The target is a sigma-70 family RNA polymerase sigma factor.

Target sequence: MSAFRQSVEAMIPALRRYARALTRDADAADDLVQDTLVRALRSERLFLGGDVRSWLYTILTNLNKNRRRSLARRPQFTQLTENNPDASGTEAEGRDIERALSTLVEEQRSVLLLVMLEGMSYREVADIQGVPIGTVMSRLARARAHVKASLEGERPALRRVK

Starting binder: MSEEEREEIIREMDKLLKEIHRFALSLAKGGSGGPEEPMEAFRKRLKKKLSDEELRQFLDELVEEFEIKYELFKYFYREE

Predicted complex (target, then binder):
């Protein structure tokens, strides 16, 4: 097994975690990860070196954009997605962060996850999203403010103010 | 604000930065090396001479970052 393929395989858990968080749909996430892996392995010769993580996240992000466009073209005559979002809120502990993630604009959710969960630099995320680094910084700031508002009032335990 | 109070706030901010840094390294080690560019930005601001308001603002920002990372970690990693 080549070093490239070993690096791709090692990334599967992170790709799965990111895809699930980004799409908030386990089946869509599994499809995205599978499609990302197929695209990456078929495009091995197009990998010019550098960080395979950034390359894989770029592939996944672009595939998700295509998925979203395909879904947006479908008529919304089912309207099942308008049903009670809080009806699935059976776990009180995760409700605030889950709600915060689900109500973020996807570009902001992606930046938040890539930077704060997956540990990527601002420059890496700018490359993944295809935007200037300043756009990444503003998206992150808005995402952090959104999440903070969703978590408000529950946990000041880490605040050290005299 | 006395000089002693100011130095204590700076010490508390330094402790929080180290804690956040260790937390971020733990995540990166599991998922491969993500620094800490936000942490470096906070540390750079801390080295500047800051007003009392600016120090409190930096402390609030550090607590916010830690809370957000902690909640994300709880939500996504505890199941794995």
């Amino acid at each position: 097994m080549s070093a490239f393929r070993q690096s791709v395989e090692a990334m599967i858990p992170a790709l799965r975690r990111y895809a699930r968080a980004l799409t908030r749909d386990a089946d869509a996430a599994d499809d995205l990860v599978q499609d990302t892996l197929v695209r990456a392995l078929r495009s091995e010769r197009l990998f010019l070196g550098g960080d395979v993580r950034s390359w894989l996240y770029t592939i996944l992000t672009n595939l998700n954009k295509n998925r979203r466009r395909s879904l947006a073209r479908r008529p919304q005559f089912t309207q099942l997605t308008e049903n009670n979002p809080d009806a699935s809120g059976t776990e009180a502990e995760g409700r605030d962060i889950e709600r915060a993630l689900s109500t973020l604009v996807e570009e902001q959710r992606s930046v938040l996850l890539l930077v704060m969960l997956e540990g990527m630099s601002y420059r890496e995320v700018a490359d993944i999203q295809g935007v200037p680094i300043g756009t990444v910084m503003s998206r992150l700031a808005r995402a952090r403010a959104h999440v903070k508002a969703s978590l408000e009032g529950e946990r000041p335990a880490l605040r050290r103010v005299k | 604000m006395s000089e002693e109070e100011r130095e204590e706030i700076i010490r508390e901010m330094d402790k929080l930065l180290k804690e956040i840094h260790r937390f971020a390294l733990s995540l990166a080690k599991g998922g491969s090396g993500g620094p800490e560019e936000p942490m470096e930005a906070f540390r750079k601001r801390l080295k500047k001479k800051l007003s009392d308001e600016e120090l409190r603002q930096f402390l609030d920002e550090l607590v916010e970052e830690f809370e957000i990372k902690y909640e994300l970690f709880k939500y996504f990693y505890r199941e794995e």

Every complex we look at is modeled, and every binding outcome is a prediction drawn from those structures rather than a measurement.

## Variant 1

We begin with E64->L + L72->S + F76->D, and the model finds this binder less likely to bind. All three swaps sit in its third helix. Neither version settles into a reliable position on the target, so contacts cannot explain the difference. The starting design remains our baseline.

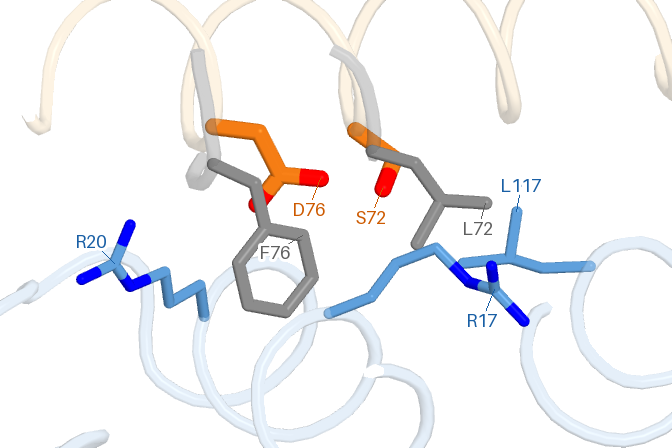
F76->D and L72->S near target R17, R20 and L117, with the old binder overlaid on the new pose, old side chains gray, new ones orange and target residues blue. The close-ups each come from a single predicted structure, whose polar contacts are dashed; the description keeps to bonds found in a majority of the models.

## Variant 2

With H21->R + K69->M, predicted binding becomes far more likely. A defined interface now appears. R21, on the binder's first helix, hydrogen-bonds to the backbone of target M116 and L117 and rests against G119. M69, on the third helix, meets target M116.

Arginine has the reach to donate hydrogen bonds to backbone oxygens, and methionine plausibly suits a greasy neighbor better than lysine does. We cannot divide the credit, and both swaps enter the baseline.

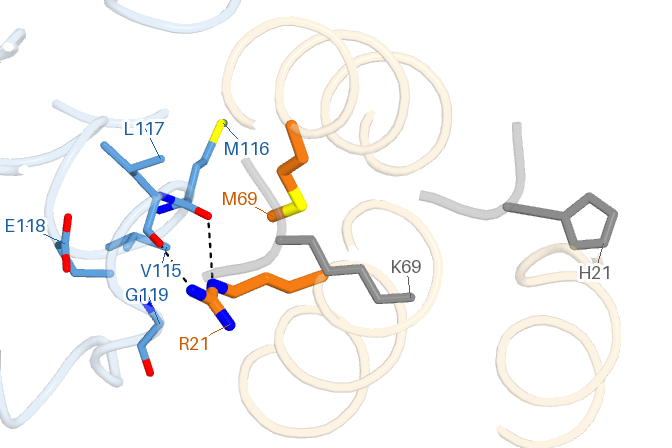
H21->R and K69->M beside target M116, L117 and G119, with the old binder overlaid on the new pose.

## Variant 3

K18->E + R21->Y + L72->A leaves the binder much less likely to bind, by the model. It docks differently, and positions 18 and 21 lose their hold on the target, including arginine's backbone hydrogen bonds. Where L72 nestles against target I97, L101 and M116, the small alanine only grazes L101, L112 and L117. Either loss could matter.

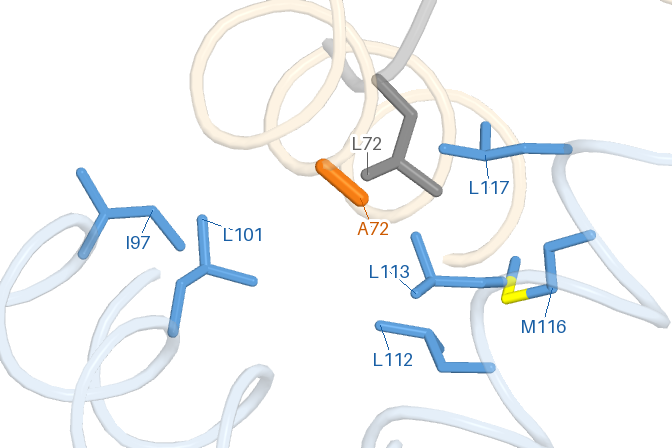
L72->A among target I97, L101, L112, M116 and L117.

## Variant 4

Next is E65->I + I68->F, which the model rates far less likely to bind. Isoleucine keeps E65's neighbors, target M116 and R144, but cannot form its salt bridge with R144. Phenylalanine reaches further across the target's hydrophobic surface, adding I97, L112 and L151, while binder L72 loses I97. The new packing apparently fails to offset what is lost.

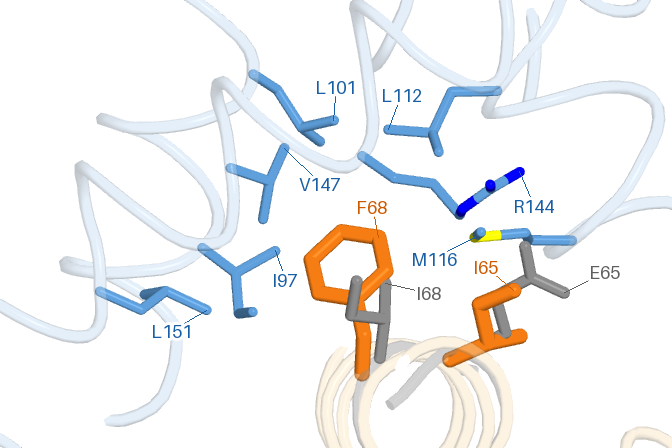
I68->F and E65->I with target I97, L112, M116, R144 and L151.

## Variant 5

For D14->H + E64->W, the predicted chance of binding falls sharply. In the baseline, D14 hydrogen-bonds to the backbone of target Y122, and E64 forms salt bridges with target R144 and K148. With both acids replaced, the model finds no dependable placement, so we cannot tell which mattered more.

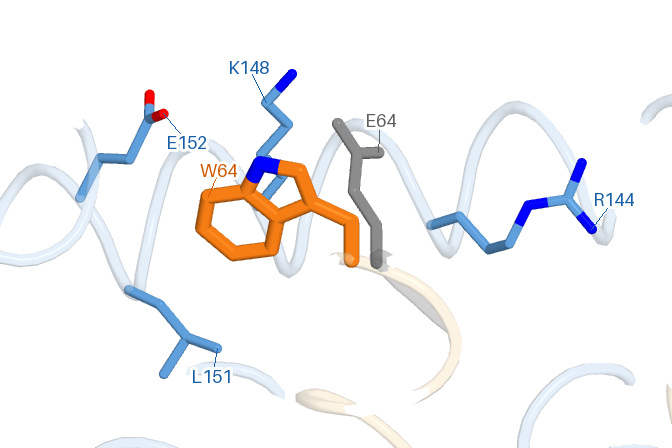
E64->W near target R144, K148 and L151.

## Variant 6

I10->L + L72->H also makes binding much less likely in the model. Again the docking becomes uncertain. I10 only brushes target Y122, I133 and M137, whereas L72 lies against a hydrophobic patch. Polar histidine is the likelier culprit, though it is not tested alone.

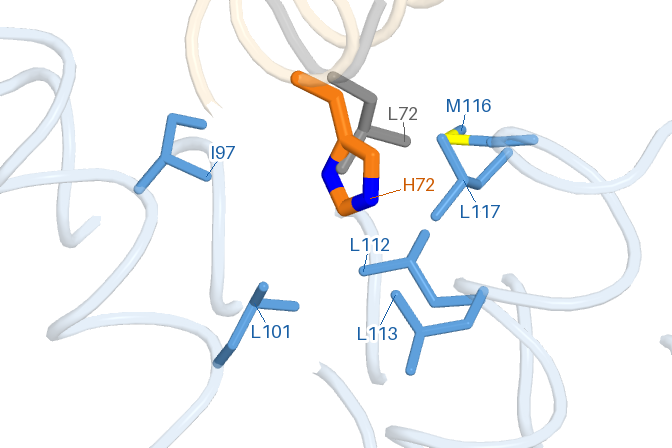
L72->H facing target I97, L101 and M116.

## Variant 7

Now take I10->Y + E61->K + L72->Y: the model considers it far less likely to bind. No convincing arrangement emerges. Lysine puts a positive charge where E61 pairs with target R144, and bulky tyrosines replace two aliphatic side chains. Repulsion and crowding are both possible explanations.

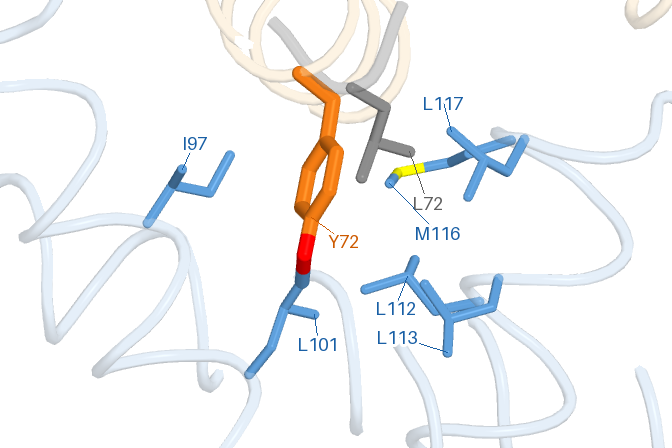
L72->Y beside target I97, L101 and M116.

## Variant 8

The single swap E65->K makes the binder much less likely to bind, according to the model. Lysine gains a hydrogen bond to target Y122, but trades the salt bridge with R144 for two positive charges side by side. Binder E61 also loses its bridge to R144, and E64 its packing there. This is our cleanest evidence that position 65 needs a negative charge.

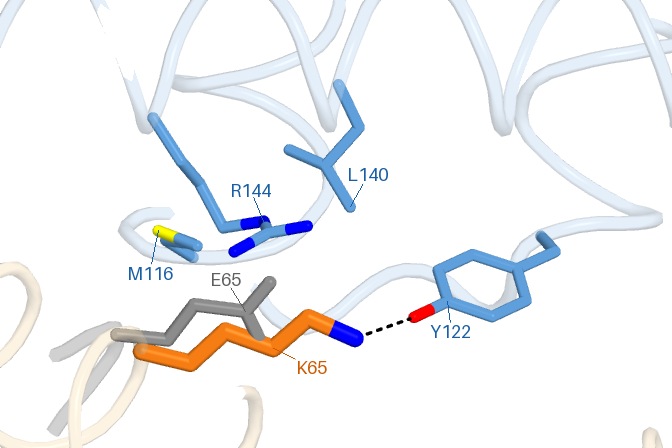
E65->K with target M116, Y122 and R144.

## Variant 9

With E65->R + F73->E + Y77->T, modeled binding is again far less likely. Arginine repeats lysine's pattern, hydrogen-bonding to target Y122 while bringing a like charge near R144. Glutamate at 73 largely gives up phenylalanine's packing on target L117, and threonine loses Y77's hydrogen bond to target R17. Binder R21 also lets go of the M116 backbone, so several losses may contribute.

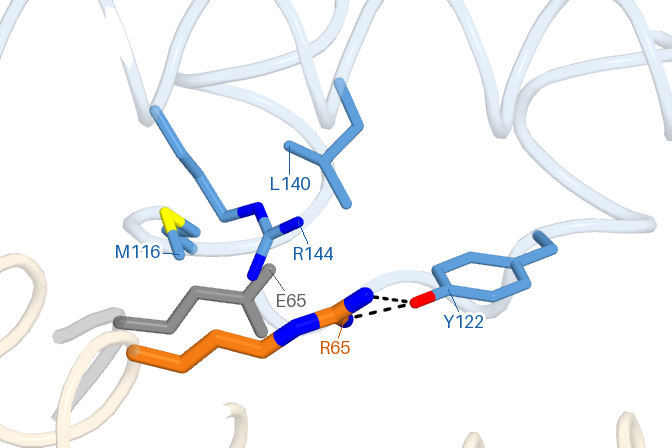
E65->R with target M116, Y122 and R144.

## Variant 10

The model judges E65->V + Y75->F much less likely to bind. Phenylalanine preserves tyrosine's contacts with target I97 and E98. Valine keeps M116 but loses R144 altogether, which points once more toward the missing acid at 65.

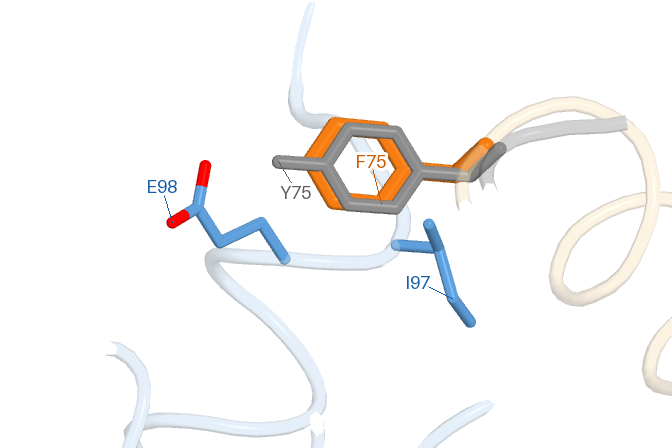
Y75->F against target I97 and E98.

## Variant 11

L62->A gives a binder that is more likely to bind, by the model. Neither side chain at this third-helix position has a lasting contact with the target, and binder E64 even loses its salt bridge to target K148. The contacts do not explain the gain. A62 joins the baseline.

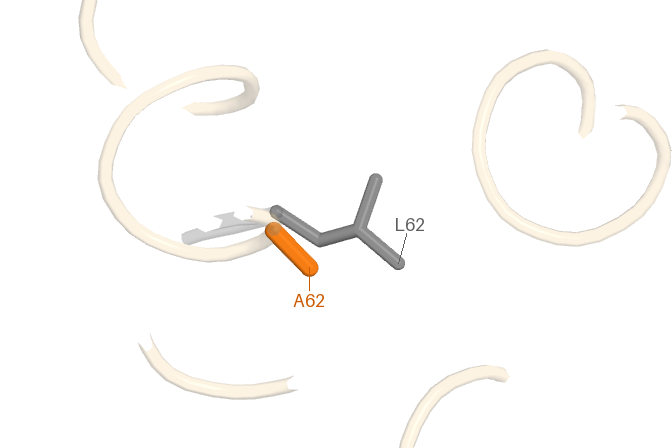
L62->A, with no target residue close enough to be drawn.

## Variant 12

After K18->L, the predicted likelihood of binding is about the same. Lysine rests on target S121, while leucine just skims G119. That loop contact seems dispensable, and the baseline keeps K18.

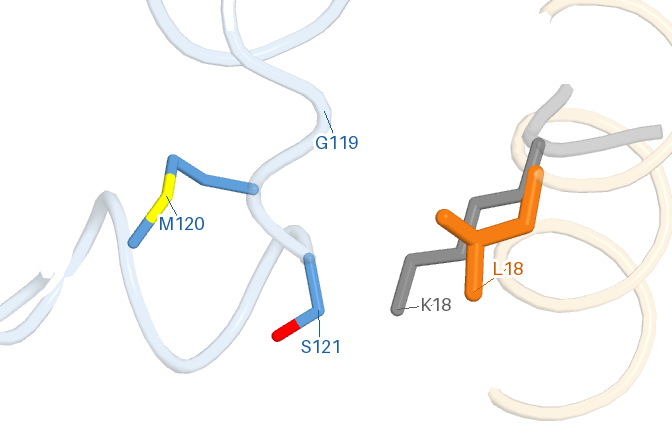
K18->L beside target G119, M120 and S121.

## Variant 13

E61->D + E65->D + F76->I makes the binder more likely to bind, in the model's estimate. Both aspartates keep their salt bridges to target R144, so shorter acids can serve here, although binder E64 loses its own bridge to that arginine. Isoleucine at 76 keeps target R17 but gives up A21 and L117.

Nothing in these contacts clearly accounts for the gain, and no swap is isolated. All three go into the baseline.

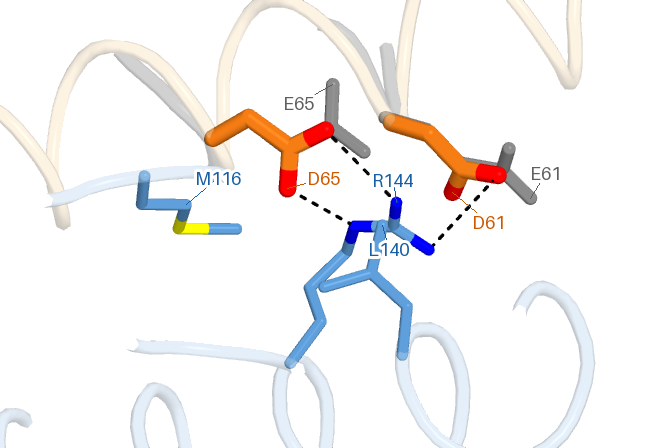
E65->D and E61->D near target M116 and R144.

## Variant 14

With I10->L + M39->F + E64->D, the binder is about as likely to bind, by the model. Leucine adds target I133 to its contacts with Y122 and M137. Position 39, in the second helix, makes no steady contact either way. Aspartate preserves the salt bridge to target K148 that E64 has regained in this baseline. These swaps look tolerated, but are not carried forward.

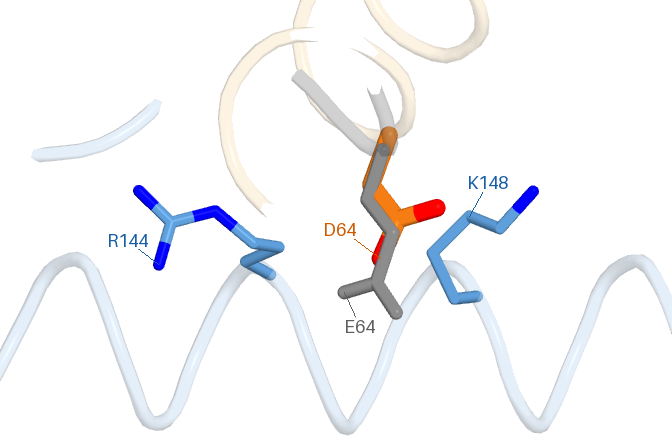
E64->D with target R144 and K148.

## Variant 15

For D14->N + L17->H, the model sees essentially no change in the chance of binding. Asparagine retains the hydrogen bond to the target's Y122 backbone, suggesting that this bond needs no charge. Histidine keeps leucine's contact with Y122 and adds target V115. The baseline stands.

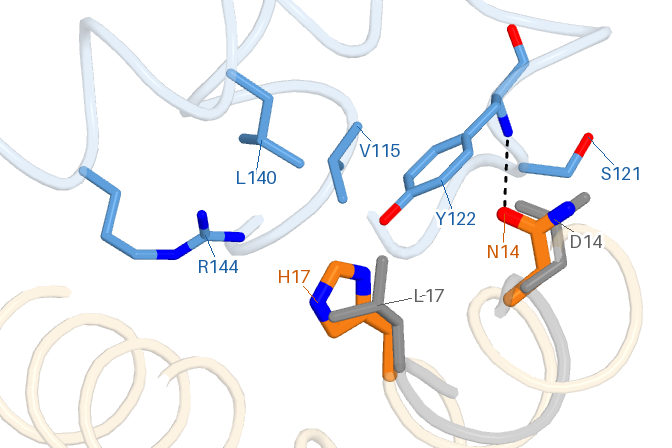
L17->H and D14->N near target V115, S121 and Y122.

## What the target wants

The best design is variant 13, carrying H21->R + E61->D + L62->A + E65->D + K69->M + F76->I. By the model, it is far more likely to bind than the start, and its interface is predicted with confidence.

Final binder: MSEEEREEIIREMDKLLKEIRRFALSLAKGGSGGPEEPMEAFRKRLKKKLSDEELRQFLDDAVEDFEIMYELFKYIYREE

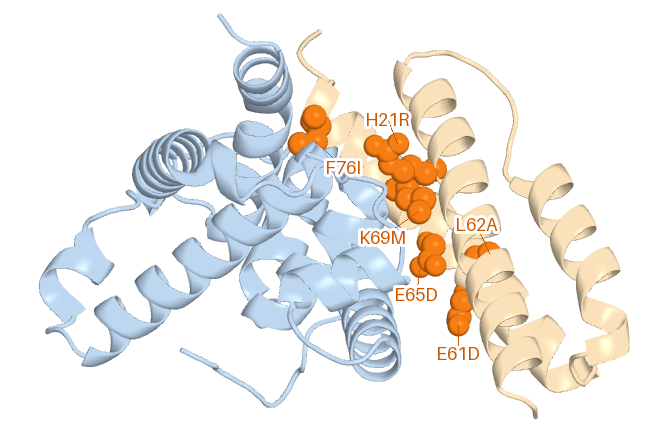
The whole final complex, with the target pale blue, the binder pale orange and side chains that differ from the start as orange spheres.

The predictions favor acids at binder positions 61, 64 and 65, facing target R144 and K148. Aspartate or glutamate can serve. The evidence is strongest at 65, where every variant with a positive or hydrophobic replacement is far less likely to bind.

Alongside those acids, they favor hydrophobic side chains on the third helix: I68, M69, L72 and F73 cover the target patch of I97, L101, M116, L117 and V147. Variants with a smaller, polar or aromatic residue at 72 all fare worse, though each carries other swaps. Further along, binder Y75 and Y77 hydrogen-bond to target E98 and R17.

On the first helix, the predictions favor arginine at 21, reaching the backbone of target M116 and L117, and a hydrogen-bonding side chain at 14 for the backbone of target Y122. Positions 10, 17 and 18 appear more forgiving. Above all, they argue against placing a positive charge beside target R144, or giving up the salt bridge from position 65 for extra hydrophobic contact.